Mutating a minibinder against a CutC homolog

The target was a copper homeostasis protein CutC homolog from campanulids, possibly just one domain of it: MGLRSKLLVCATLECESKEEMMASMEKAKGEGADLVELCIDSMSFSHISEVEHLLKRRTLPSIVSFRLKVS

The starting design was a minibinder of 90 residues: MAVERLSLADLEAIIRRARRRGGRSINLVEDATGRYLWVLDADGSARWYRITREQAEALARRFPGIRMYRAVGLSIEEADRFFRRRARRQ

Predicted starting complex, target first:
Amino acid sequence: MGLRSKLLVCATLECESKEEMMASMEKAKGEGADLVELCIDSMSFSHISEVEHLLKRRTLPSIVSFRLKVS
Amino acid sequence: MAVERLSLADLEAIIRRARRRGGRSINLVEDATGRYLWVLDADGSARWYRITREQAEALARRFPGIRMYRAVGLSIEEADRFFRRRARRQ
Repeated sequence: MGLRSKLLVCATLECESKEEMMASMEKAKGEGADLVELCIDSMSFSHISEVEHLLKRRTLPSIVSFRLKVS
Repeated sequence: MAVERLSLADLEAIIRRARRRGGRSINLVEDATGRYLWVLDADGSARWYRITREQAEALARRFPGIRMYRAVGLSIEEADRFFRRRARRQ
């Protein structure tokens, strides 16, 4: 018991749309994830407002990850 | 935890040194409190350097492929553990 932490399971999610990301987050939660990494590299920067909307609806602690696109 | 402010040149030197230990030894991080460069040193300790938005953009341009993170709903300590765990897998 004392050998495990509360953040034992992190699921990394990479999806092209907000809807897919939300569905994947729900699946990860149901499978026991404690935290999700939301990889948005496949979403364009024109969807930044969608990232904020996604985070407001999150069902798990979230770390959004990406690489800055040049130009 | 200790948070330092450095020049862009000093930050670049830190990144070049840390990248020799693997790309997962450096991360650009944003949360509700600000923007940071997270670095895992050779001794396994982590350092957090506060940076401006302009510095973060310059570092991302200088070091293509550096990952950027925005942490929501977790503490700095929880984010630190996440980054350390990722680095161990490299």

The site centred on a target strand running from S62 to F66. The binder's fourth strand paired with it through backbone hydrogen bonds at M68, R70 and V72. Further along the binder, loop residue L74 and third-helix residue F82 covered a largely nonpolar patch around the target's I63. All structures and changes in binding were computed, and none was confirmed by measurement.

The first trial was L74M, which I'd call a predicted loser against the starting design. Leucine had rested on the target's L35, P61 and I63. Methionine kept I63 and reached S62 but let go of the others, while the binder's F83 also met I63. The branched leucine may have filled this patch better in that setting, and it stayed.

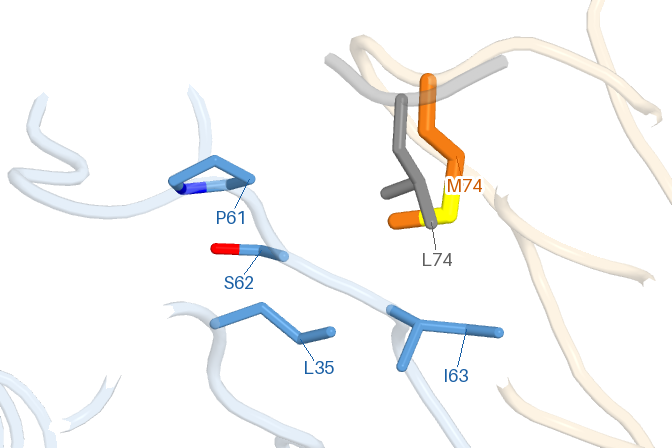
L74M beside target L35, P61, S62 and I63, with the old side chain gray, the new one orange and target residues blue. Dashes in these pictures mark polar contacts in a single prediction; the text follows the consensus of the predictions, so the two can differ.

When G65N was introduced in trial 2, predicted binding improved. This loop position only grazed the target's R67 with either residue, but the binder's own R67 gained a hydrogen bond to the backbone of target S65. Replacing a flexible glycine perhaps steadied the approach to the strand. G65N was carried forward.

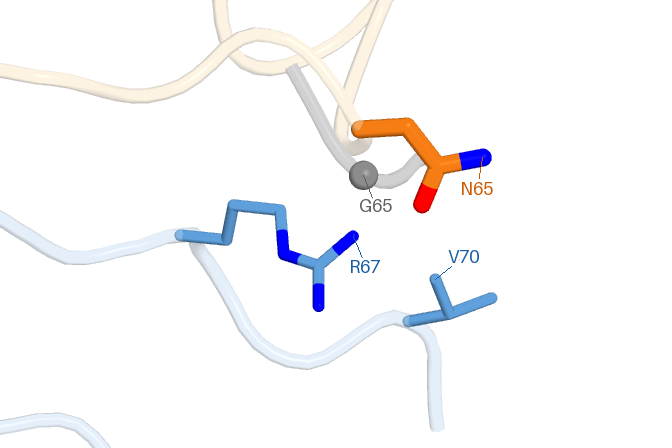
G65N with target R67 and V70.

Were the binder to take on A71S, trial 3 predicted, it would lose binding relative to the best design so far. Both alanine and serine made only glancing contact with target S62 and I63, so the contacts offered no explanation. Alanine kept its place in the strand.

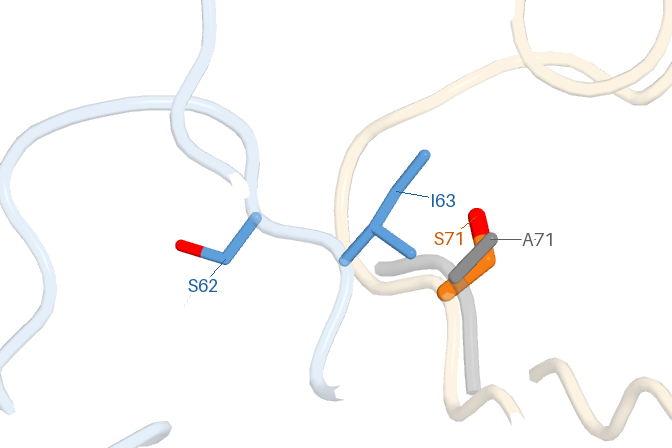
A71S with target S62 and I63.

Trial 4 put R70Q on the binder, and computed affinity decreased. The backbone still bonded to target V64, but the shorter, uncharged glutamine gave up arginine's salt bridge with target E52 and its packing against L55. Nothing replaced them, which probably explained the loss, and arginine remained.

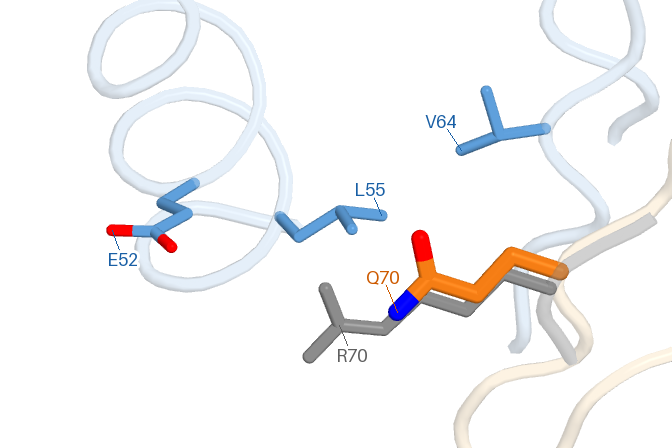
R70Q with target E52, L55 and V64.

Y69M, in trial 5, was predicted to be beneficial relative to the best design so far. Like tyrosine, methionine lay against I63 and S65 of the target strand. Elsewhere, binder R86 formed a salt bridge with target E37, and binder P64 met target K69. A slimmer, more flexible side chain may have let the surrounding surfaces settle together. Y69M joined G65N.

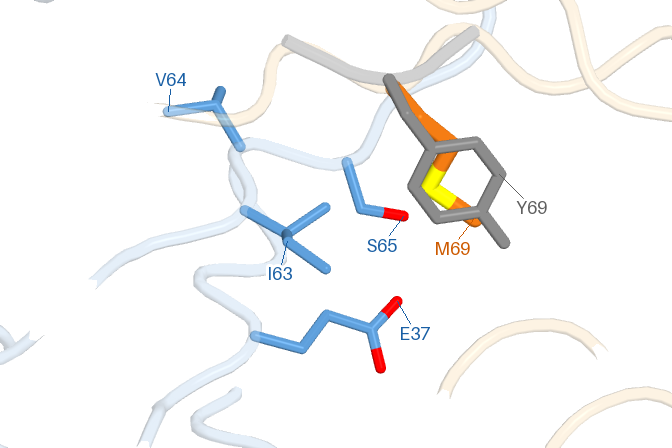
Y69M with target E37, I63, V64 and S65.

According to the structural model, I66L in trial 6 left binding about the same. Isoleucine had only brushed target F66 and R67. With leucine, the loop made a backbone hydrogen bond to target L68, and binder N65 leaned on target R67, but binder P64 left target K69. These changes may have cancelled out, and the mutation was not kept.

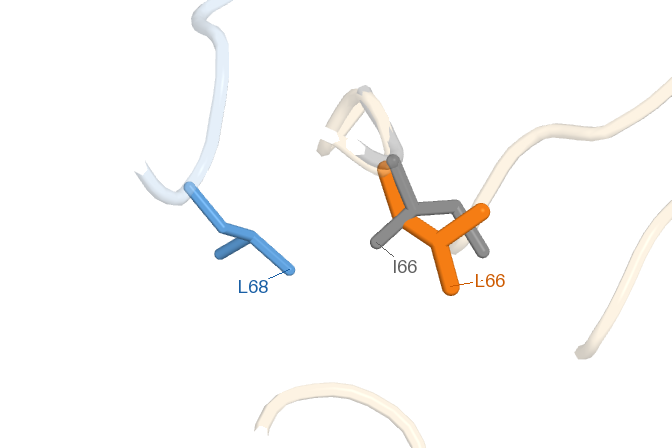
I66L with target L68.

I'd call V72K, trial 7, a loser for predicted binding. Lysine preserved valine's packing against target L55 and R58 and its backbone bond to S62, although binder R81 lost touch with target L8. The local contacts did not explain the decline, but lysine favors a strand less than valine does and would put a positive charge near the target's R58. Valine stayed.

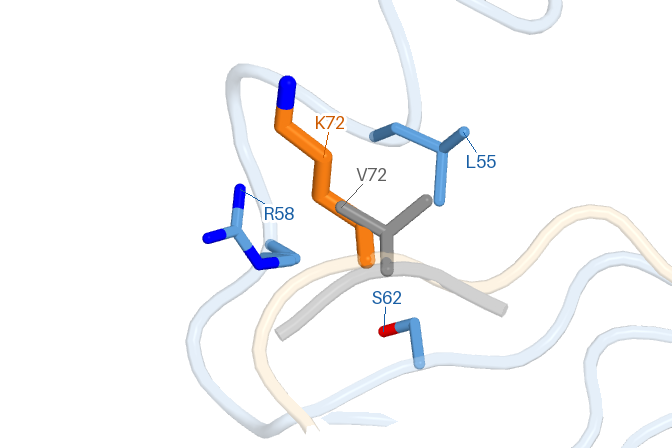
V72K with target L55, R58 and S62.

When M69Y, V72S and A79D were introduced together in trial 8, predicted binding fell sharply. The binder could no longer be placed reliably on the target. The set undid the helpful Y69M, shrank the valine that had met target L55 and R58, and charged a third-helix position with no consistent target contact. Any of these could have contributed, and all were dropped.

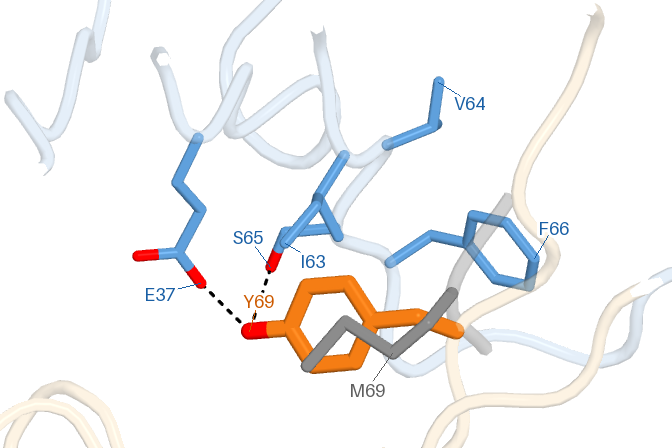
M69Y with target E37 and I63 through F66.

Were the binder to adopt R70I, as in trial 9, the expected result would be little change in binding. Isoleucine kept the backbone bond to target V64 and, like glutamine, lost the contacts with E52 and L55. Unlike glutamine, it packed against target F66. I'd infer that this nonpolar contact, perhaps with a new backbone bond from binder I66 to target L68, made up the difference. R70 was retained.

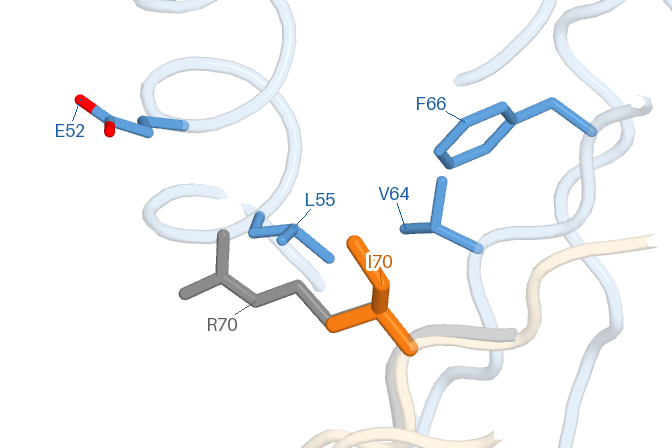
R70I with target E52, L55, V64 and F66.

Trial 10 placed L74N on the binder, and computed affinity dropped far below that of the best design so far. No dependable bound arrangement emerged. Leucine had covered target P61 and I63, whose side chains offer an amide no hydrogen-bonding partner, so asparagine was plausibly too polar here. Leucine remained.

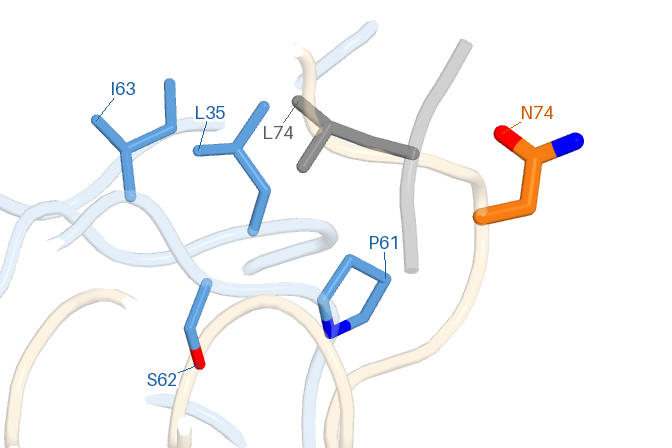
L74N laid onto the earlier design's pose, with target L35, P61, S62 and I63.

R67E, M68Y and R89P, combined in trial 11, were predicted to be strongly detrimental. Glutamate formed a salt bridge with target R67, replacing arginine's contacts with D41, S65 and F66. Tyrosine held the strand pairing and packing with target F66 but lost L68. Proline removed a faint contact with target T12 and may have disturbed the end of the binder's helix. The blame could not be assigned to one mutation, and the set was discarded.

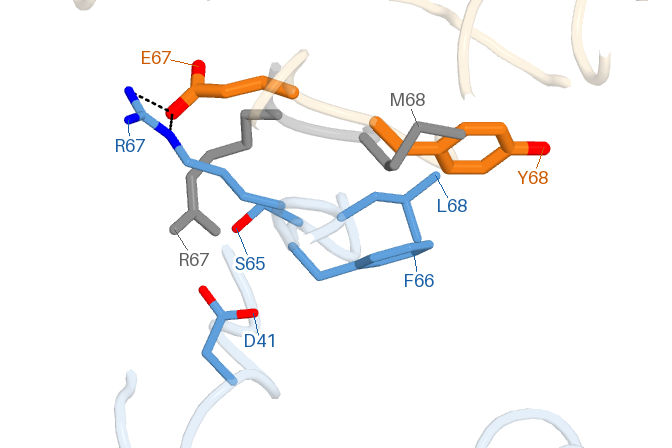
R67E and M68Y with target D41 and S65 through L68.

According to the model, L74K, E78P and R81L in trial 12 greatly decreased binding. There was no trustworthy complex to inspect. Lysine brought charge to the position facing target P61 and I63, while the other mutations replaced helix residues that had touched target L8, one with a helix-breaking proline. Their effects could not be separated, and none was kept.

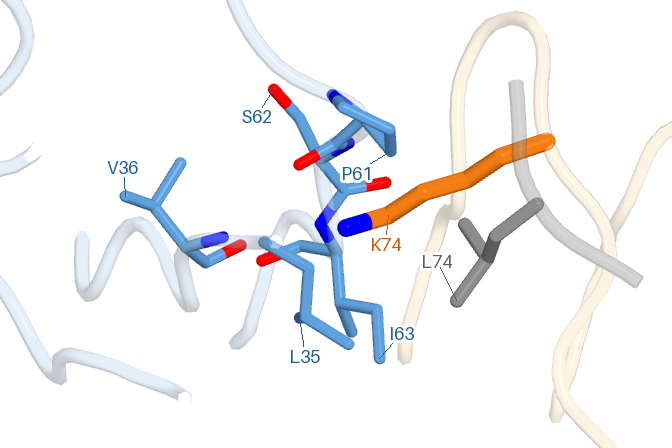
L74K laid onto the earlier design's pose, with target L35, V36, P61, S62 and I63.

I'd call R67D, trial 13, neutral for predicted binding. The binder's arginine had formed a salt bridge with target D41, hydrogen-bonded to S65 and touched F66, but it also sat near the positive charge of target R67. Aspartate exchanged all of that for a salt bridge with that same R67. The trade appeared even, and arginine stayed.

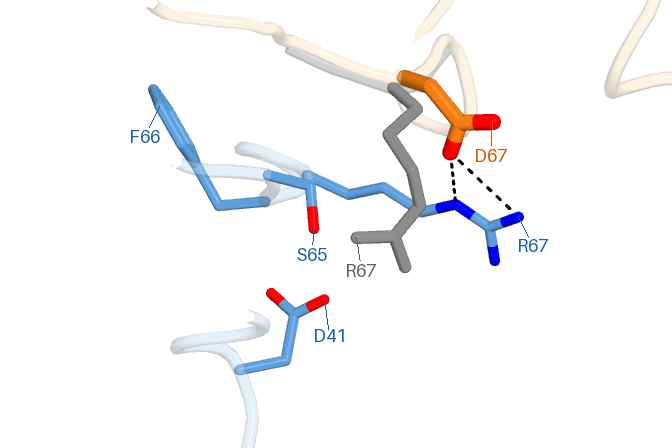
R67D with target D41, S65, F66 and R67.

When R67Q went into the best design so far in trial 14, predicted binding held steady. Glutamine lost the bridge to target D41, but hydrogen-bonded to the backbone of target F66 and to target R67, against which it also packed. This loop position seemed able to find polar partners without carrying a charge. The mutation was not adopted.

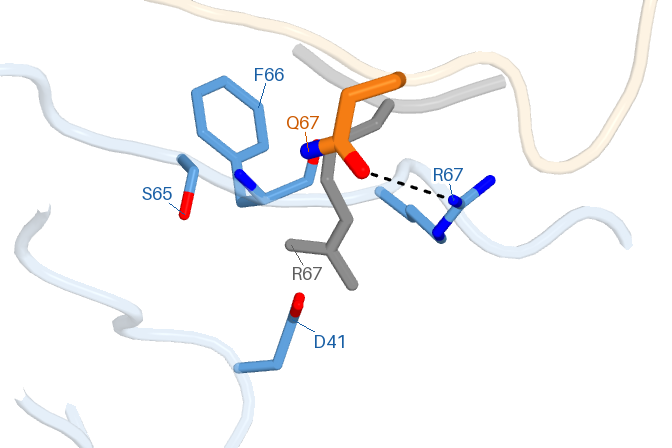
R67Q with target D41, S65, F66 and R67.

Were the binder to take on F82I, trial 15 predicted, binding would weaken. Phenylalanine had reached from the third helix to target C10, E37 and I63. Isoleucine kept C10 and I63 but exchanged E37 for L35. Being nonpolar was apparently not enough, and a flat ring may have fitted this surface better. F82 stayed.

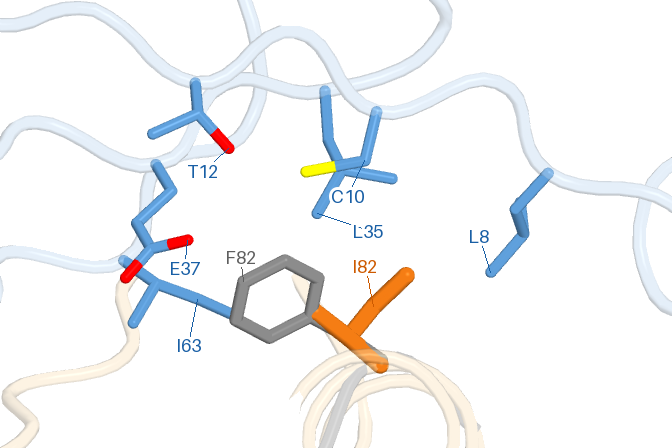
F82I with target C10, L35, E37 and I63.

Trial 16 gave the binder I66F, and computed affinity roughly matched that of the best design so far. Where isoleucine had hardly engaged the target, binder positions 65 and 66 both made backbone bonds to target L68, while P64 lost target K69. As with leucine, what position 66 gained came through its backbone, suggesting that extra bulk offered little. Isoleucine was retained.

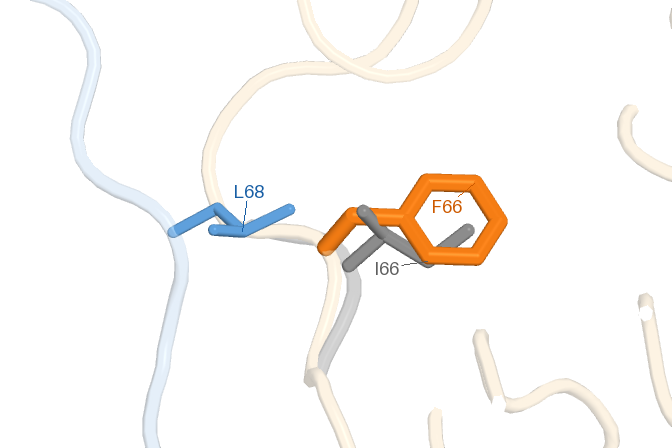
I66F with target L68.

F82H, in trial 17, was predicted to be about neutral. Histidine still lay against target C10 and I63 and turned the contact with E37 into a hydrogen bond, although binder M68 slipped off target L68. Set beside F82I, this suggested that ring shape mattered, with the polar ring perhaps compensated by its new bond. Phenylalanine remained.

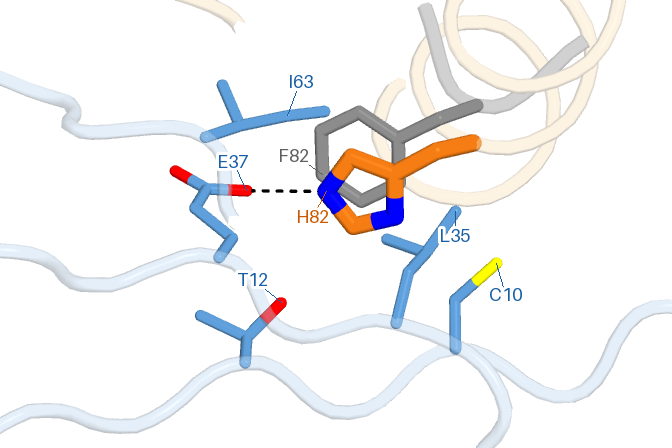
F82H with target C10, E37 and I63.

According to the structural model, L74M, E78D and R85F together increased binding in trial 18. Methionine held target P61 and I63 and added S62, and aspartate touched target L8 as glutamate had. Phenylalanine gave up arginine's hydrogen bond to the backbone of L8 and found no lasting partner, while binder M68 lost target L68. These contacts did not readily explain the gain. L74M alone had hurt the starting design, where it lost P61, so its effect may have depended on its surroundings. No single mutation could take the credit, and all three were carried forward.

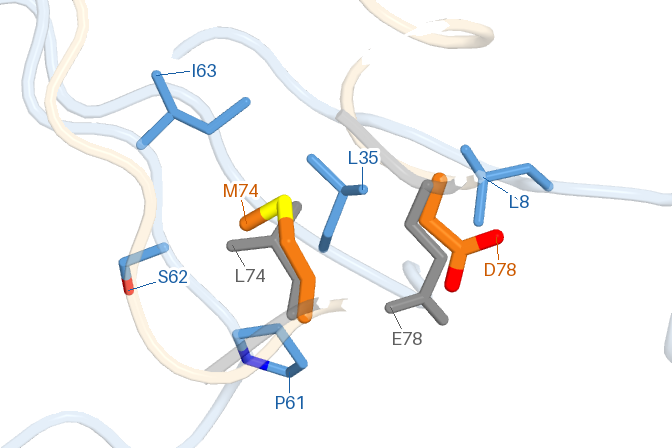
L74M and E78D with target L8, L35, P61, S62 and I63.

Trial 19 brought R70I into this new background, and I'd again call it neutral for predicted binding. The salt bridge with target E52 gave way to packing against F66, the backbone bond to V64 survived, and binder I66 and M68 both engaged target L68. The exchange seemed as balanced as before, and arginine stayed.

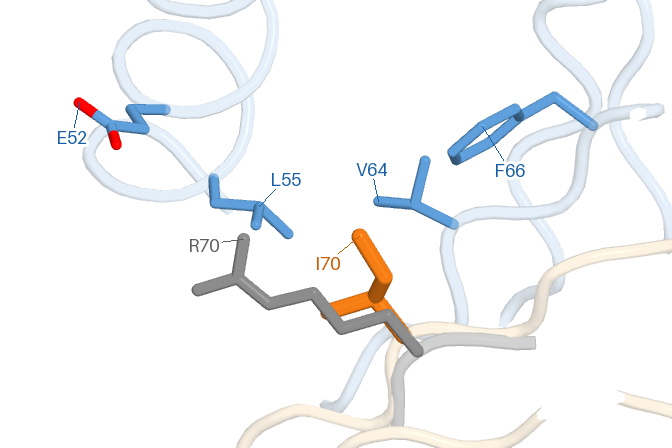
R70I with target E52, L55, V64 and F66.

The best design overall came from trial 18 and carried G65N, Y69M, L74M, E78D and R85F. Its interface was modelled with confidence, and it was predicted to bind far better than the start.

Its sequence was: MAVERLSLADLEAIIRRARRRGGRSINLVEDATGRYLWVLDADGSARWYRITREQAEALARRFPNIRMMRAVGMSIEDADRFFRFRARRQ

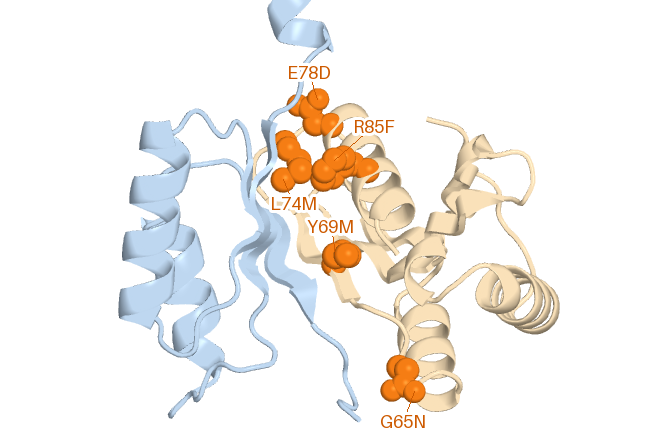
The whole final complex, with the target pale blue, the binder pale orange and side chains that differ from the start as orange spheres.

So what did this target want? The predictions favored a binder strand paired through positions 68, 70 and 72 with target F66, V64 and S62. Along that strand, methionine was preferred to tyrosine at 69, alanine to serine at 71, and valine to lysine at 72. Position 70 seemed to need a side chain with a partner, either arginine for target E52 or isoleucine for F66. In the binder's preceding loop, asparagine beat glycine at 65, while 66 accepted other large nonpolar residues and 67 accepted arginine, aspartate or glutamine.

Over the patch around target I63, the predictions favored a ring at binder position 82 and a nonpolar side chain at 74, with methionine succeeding there in the company of D78 and F85. They argued against glutamine at 70, isoleucine at 82 and, most strongly among single mutations, polar asparagine at 74. Lysine at 74 and prolines in the third helix also looked worth avoiding, although they were seen only alongside other mutations.